# A minibinder against a Bacteroides dehydratase

The most distinctive residue of this site is a valine in the first turn of a short helix, with its side chain open to hydrophobic packing and its backbone open to hydrogen bonding. It belongs to the target, a 3-hydroxyacyl-ACP dehydratase from Bacteroides, and the binder is a 68-residue miniprotein. All structures and binding changes here are computed from a model of each variant's interface, and none is measured.

Target sequence: MLLDNFYTILSSELSDSTAWIIQIELNPGHPVYQGHFPGHPVVPGVCLLQLIKECVEDIRQQKLQVAQVSSCKFLSAINPIVTPYISVALTFKETGEGILQLQAEGTVKEGIVKENIVKENSVKEYTIEENSVEENTVKNECFIKLKAALTPTV

Starting binder: MKEIKTEKQLRKELESGKVKEYIVIATIAQVPEGDKIFNVLLEVLEKEDISIFLDFEDGIWYLIAKIH

Backbone model:
């Protein structure tokens, strides 16, 4: 896979009968960041789509492909060195014929407690958490919204 | 179907309107340009009926777009 060792799934939980919440750690050492971008790593949008698809495959234990993107909005850039922990919320439902209608949202995970630099920068409490509050009044910032159809592959 | 290698190439093809099916085949080193191409296709999605297929296989990713 192009995304070999790109991320690690930390947890996967069904939040209610229709939504899955996946906690993810990104690998800032992945080779893709050598070109995207030198000195300024940013998670590529196409890699986010592949990551989301792979999360659904893991839940379903089924190989899938992105058959049609209905909507995809990138709301902010993610630097995997600064914010390596993200959360993906997945809602999908089969509409017959094996097609899955997917809605996905990615958010930066609040509470990076073991970070080396955030503690120095924050002094007394985690500054990144405070800045997140500033941006969205306490909530994690959504960085991607996706609507797509996924179909089985052989 | 026309292979697209750069954002500039895609924008030129879209202006002409003669090609309706595109494919990108990319390795890890080519992801930065591929991501630019994908963003242009998302601009098209806002205005037109377009199907986008994306898959990753054996260190190569494929993006196929069809404008209807």

That valine is the target's V46. The binder's second helix runs past it, laying I28, V31 and P32 against target V32, G35, H36 and P44, then F38 and L42 against target F74. The binder's second strand lies along the target strand that includes V66 and V69. Each mutant carries one change to the binder and is compared with the working design, the best one up to that point.

## The paired strands

The L54F variant is thought to leave the binder better able to bind the target. The leucine touches target V46, while its backbone hydrogen-bonds to that of V66. Phenylalanine keeps the backbone bond and packs against target L49, Q50 and V66, so the ring probably fills the space between the target's helix and strand more completely. Binder I52 also gains a hydrogen bond from its backbone to target Q68. F54 joins the working design.

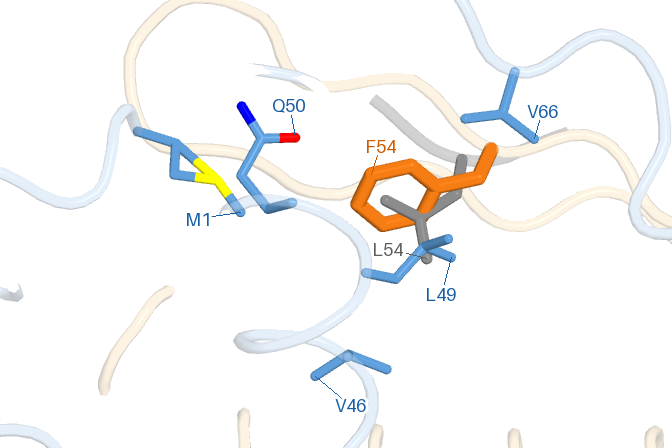
L54F beside target V46, L49, Q50 and V66, with the old side chain in gray, the new one in orange and target residues in blue. These views use one predicted model apiece and draw its polar contacts as dashes; the text counts only contacts that most of the models share.

The D55G change is predicted to hurt binding badly. The aspartate rests against target Q65, whereas glycine makes no steady contact. The whole pose shifts: binder D35 stops packing on target V46, binder E46 loses its salt bridge to target K73, and the backbone of binder I50 lets go of target Q68. Such scattered losses suggest that glycine's flexibility unsettles the strand. D55 stays.

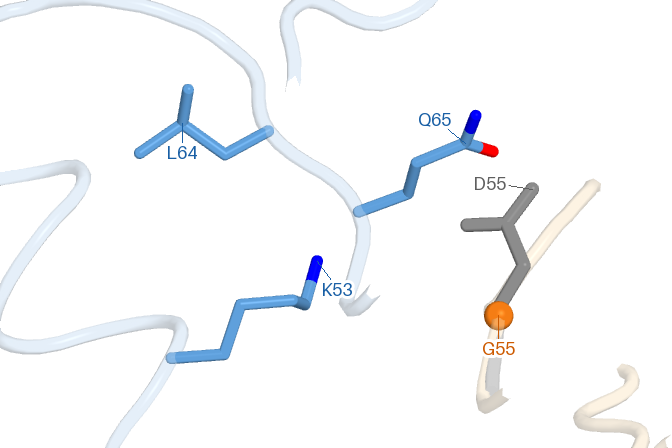
D55G with target K53, L64 and Q65.

Under the F53H variant, the modelled interaction is essentially unaffected. Histidine packs on target Q65 and A67 as the phenylalanine does, and adds hydrogen bonds to Q65 and the backbone of V66. These bring no net gain, perhaps because water serves those polar groups equally well. The working design keeps F53.

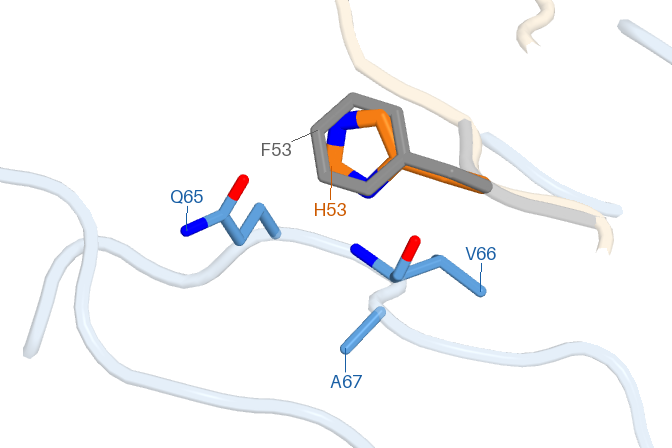
F53H with target Q65, V66 and A67.

## The helix face and the neighbouring strand

Carrying N39M, the binder is expected to bind better than the working design. The asparagine, on the second helix, only grazes target F74, while methionine packs against it. A long, flexible, nonpolar side chain suits an aromatic ring, and it plausibly extends the cover already provided by binder F38 and L42. M39 is carried forward.

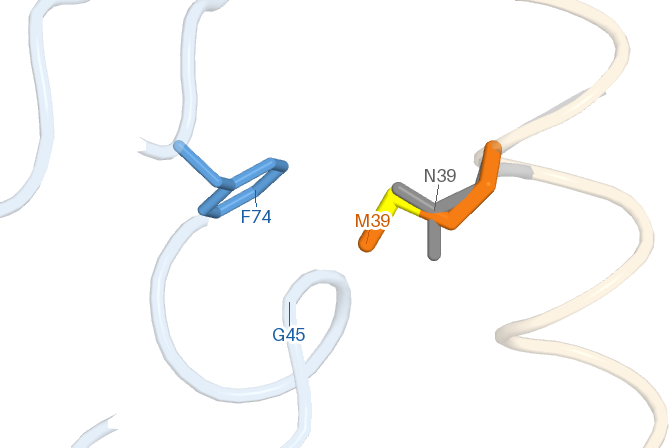
N39M with target G45 and F74.

The W61F variant is thought to make the binder better able to engage the target. Both rings reach from the binder's third strand to target V46. The difference appears next door, where binder F54 now packs on V46 too. I infer that the smaller ring lets the two aromatics settle around the valine together. The working design now holds F54, M39 and F61.

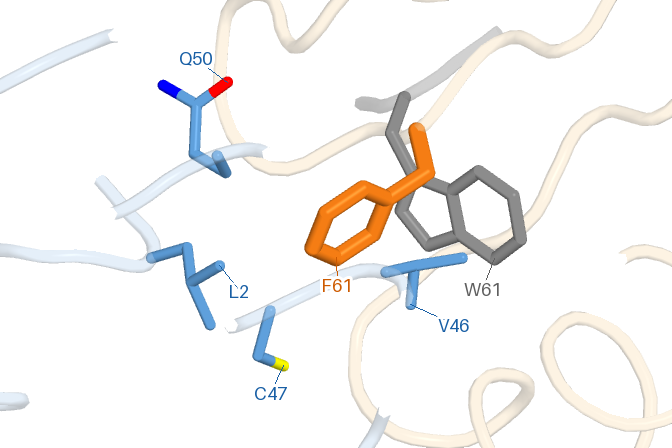
W61F with target L2, V46, C47 and Q50.

The L45F change hurts predicted binding. Near the end of the binder's helix, leucine and phenylalanine both pack on target V69, and binder F61 even picks up a contact with target C47. The contacts do not explain the decline, and L45 is retained.

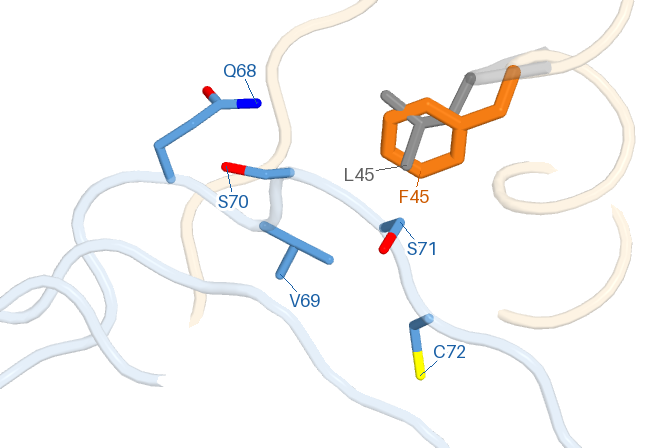
L45F with the target strand from Q68 to C72.

## Along the binder's second strand

Under the F54W variant, interaction with the target is expected to be disfavoured. Tryptophan keeps the phenylalanine's contacts with target V46, L49, Q50 and V66 and adds a hydrogen bond to Q50, while binder I28 gains a contact with target L3. However, binder V31 and F61 both come off target V46. The larger ring seems to fit at its neighbours' expense, so F54 stays.

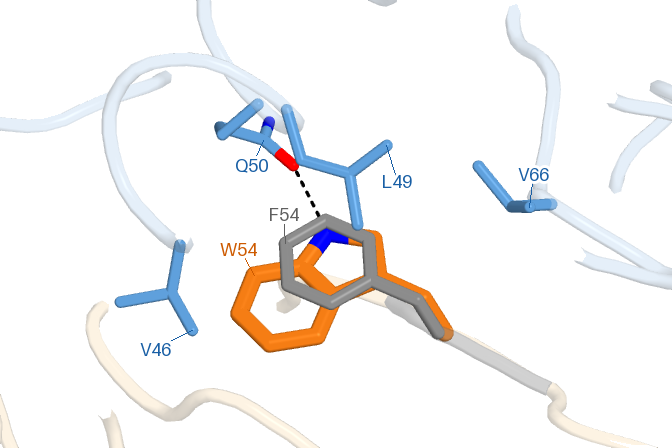
F54W with target V46, L49, Q50 and V66.

Carrying I52R, the binder is predicted to bind far worse than the working design. The isoleucine packs on target V69, and its backbone hydrogen-bonds to Q68 and to the backbone of V69. With arginine, the model finds no reliable way to dock the binder. A long, charged side chain is probably a poor substitute where nonpolar packing accompanies the strand pairing, and the change is dropped.

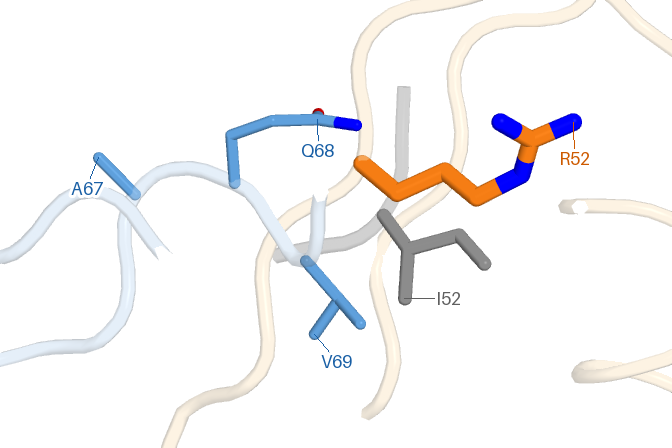
I52R laid onto the earlier design's pose, with target A67, Q68 and V69.

The I52T variant is thought to leave the binder far less able to bind. Threonine is branched like isoleucine and comfortable in strands, but it is smaller and bears a hydroxyl, and again no trustworthy complex emerges. Together, the two mutants suggest that this position needs real hydrophobic bulk against target V69. I52 remains.

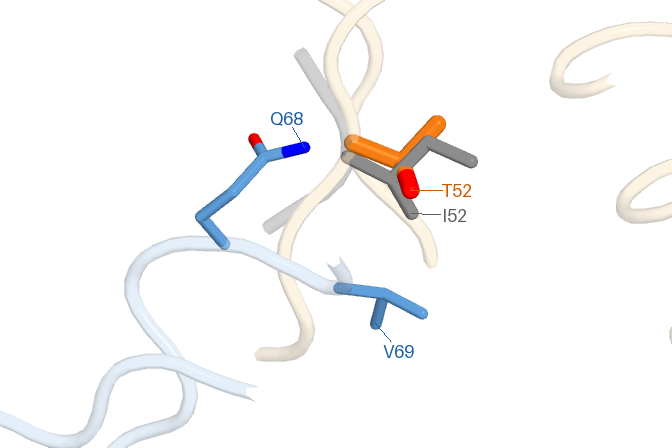
I52T laid onto the earlier design's pose, with target Q68 and V69.

The E57W change is computed to hurt binding severely. Neither the glutamate nor the tryptophan holds a steady contact with the target, and the only loss is the packing of binder V31 on target V46. That hardly accounts for so large a drop. The working design keeps E57.

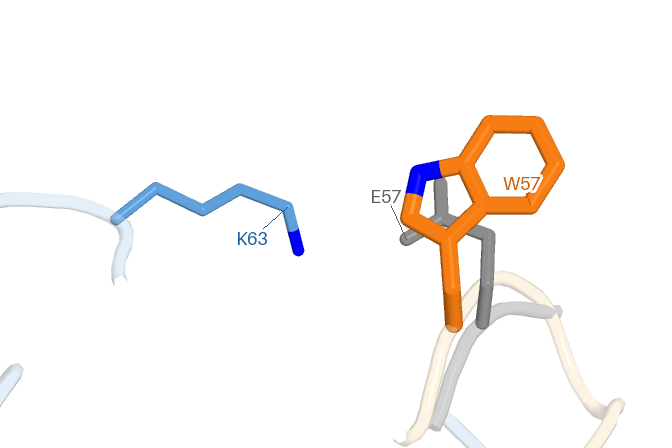
E57W with target K63.

Under the F53H variant, now tried with M39 and F61 in place, the predicted interaction is again about the same. Histidine hydrogen-bonds to target Q65 and the V66 backbone and still packs on Q65, though it gives up the phenylalanine's contact with A67. This position appears to accept either ring, and F53 is kept.

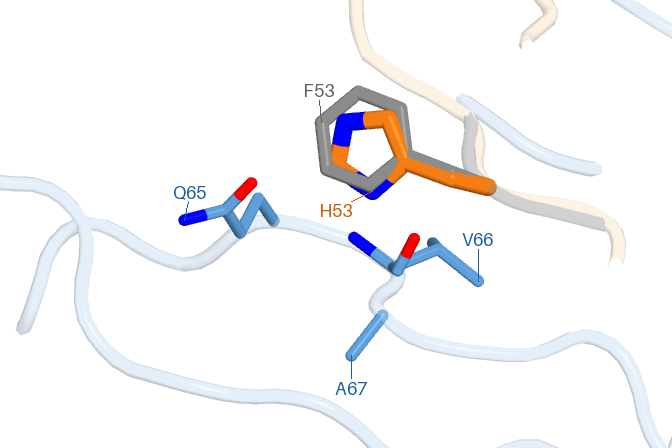
F53H in the later working design, with target Q65, V66 and A67.

## Around the target's short helix and the adjoining strand

Carrying D35I, the binder is expected to bind much more weakly than the working design. The binder's aspartate packs on target P44 and V46 and hydrogen-bonds to the backbone of G45 and V46. The first turn of a helix presents unpaired amide groups, which are natural partners for a carboxylate. Isoleucine cannot satisfy them, and that is probably why the mutant has no convincing docked position. D35 stays.

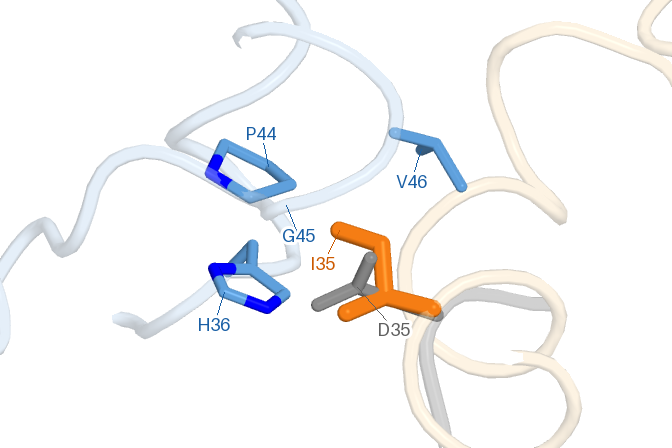
D35I laid onto the earlier design's pose, with target H36, P44, G45 and V46.

The F54L variant, which restores the starting residue, is thought to leave the binder less able to bind. Leucine keeps the backbone bond and touches target V46, L49 and V66, but loses Q50. Binder V31 also comes off target V46, and binder F38 off target G45. With leucine apparently too small and tryptophan too large, phenylalanine keeps its place.

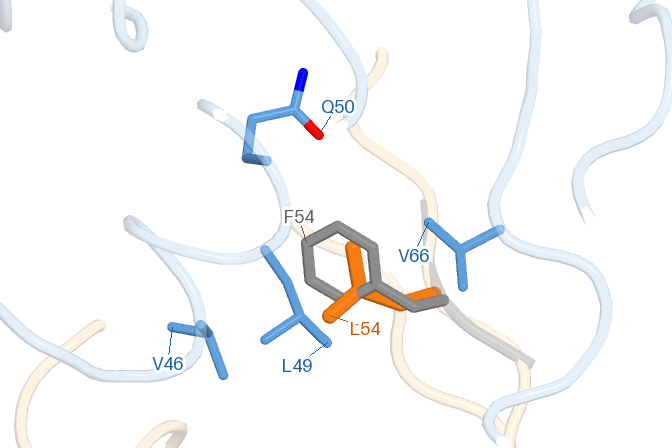
F54L with target V46, L49, Q50 and V66.

The L42K change is predicted to damage binding heavily. The leucine reaches from the binder's helix to target C72 and F74, and with lysine the model cannot place the binder with any confidence. The likely cause is the cost of burying a charge against that nonpolar pair. L42 is retained.

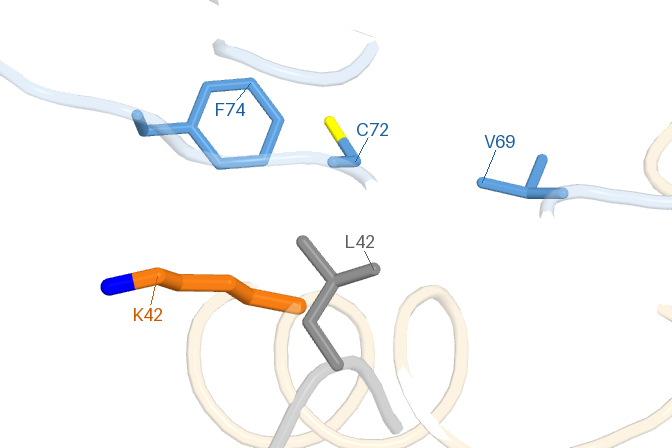
L42K laid onto the earlier design's pose, with target V69, C72 and F74.

## The ends of the second strand

Under the D55S variant, the interaction is expected to be largely unaffected. In the current working design, the aspartate forms a salt bridge with target K53 and packs on Q65. Serine keeps neither contact, and binder V31 slips off target V46 as well. Those contacts therefore look dispensable, which supports the idea that glycine's trouble here lies in its backbone freedom. With nothing gained, D55 stays.

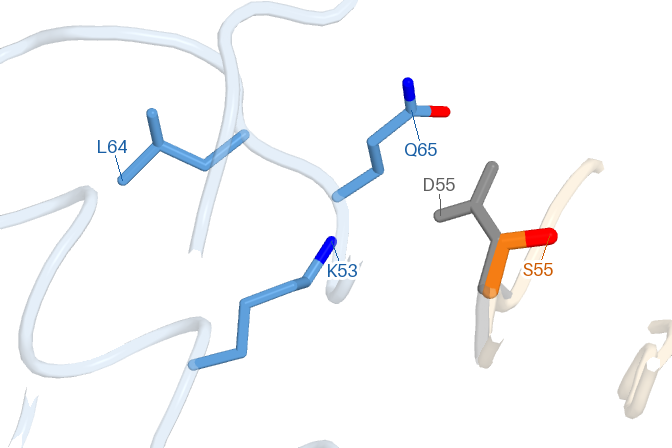
D55S with target K53, L64 and Q65.

Carrying I50L, the binder is modelled as binding about as well as the working design. Either residue reaches target Q68 only through a hydrogen bond from its own backbone, so exchanging one isomer for the other leaves the contact intact. I50 is kept.

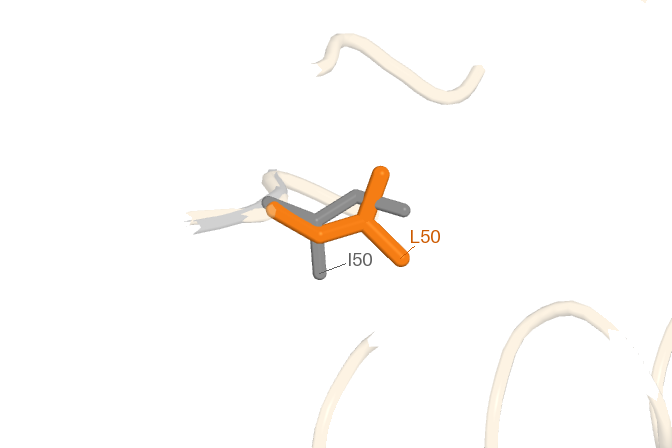
I50L, with no target residue close enough to be drawn.

The E57Q variant is thought to leave the binder about as able to bind as before. The glutamate has no steady target contact, and glutamine merely brushes target T153. The negative charge seems unimportant, so the tryptophan result more likely reflects bulk or hydrophobicity. E57 remains.

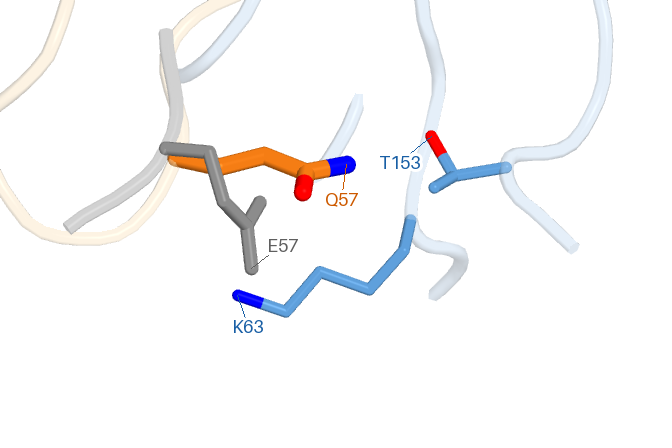
E57Q with target K63 and T153.

## What the target wants from a binder

The best design combines L54F, N39M and W61F. It is predicted to bind far better than the starting binder, and its interface is modelled with confidence.

Final binder: MKEIKTEKQLRKELESGKVKEYIVIATIAQVPEGDKIFMVLLEVLEKEDISIFFDFEDGIFYLIAKIH

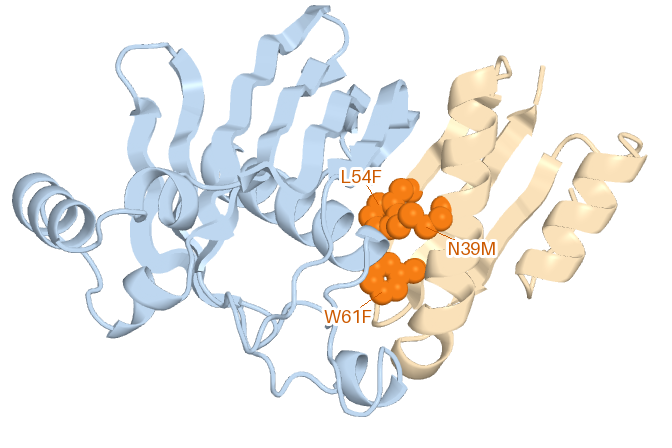
The final complex, with the target in pale blue, the binder in pale orange and the side chains that differ from the start as orange spheres.

The predictions favour a closely fitted hydrophobic collar around target V46, made from binder V31, F38, F54 and F61. Phenylalanine does better than either leucine or tryptophan at position 54, and better than tryptophan at 61. Beside this collar, they favour keeping binder D35, whose carboxylate meets the backbone at the start of the target's helix.

Target F74 is best served by nonpolar partners, with methionine at binder position 39 and leucine at 42. Along the target's strand, the models favour backbone pairing with V66 and V69, supported by isoleucine at binder position 52 and leucine in preference to phenylalanine at 45.

There is more freedom at the margins, where the binder tolerates leucine at 50, histidine at 53, serine at 55 and glutamine at 57, and extra side-chain hydrogen bonds bring no evident reward. The largest predicted penalties come from charged or polar residues at 52, lysine at 42, isoleucine at 35, glycine at 55 and, for reasons the contacts leave open, tryptophan at 57.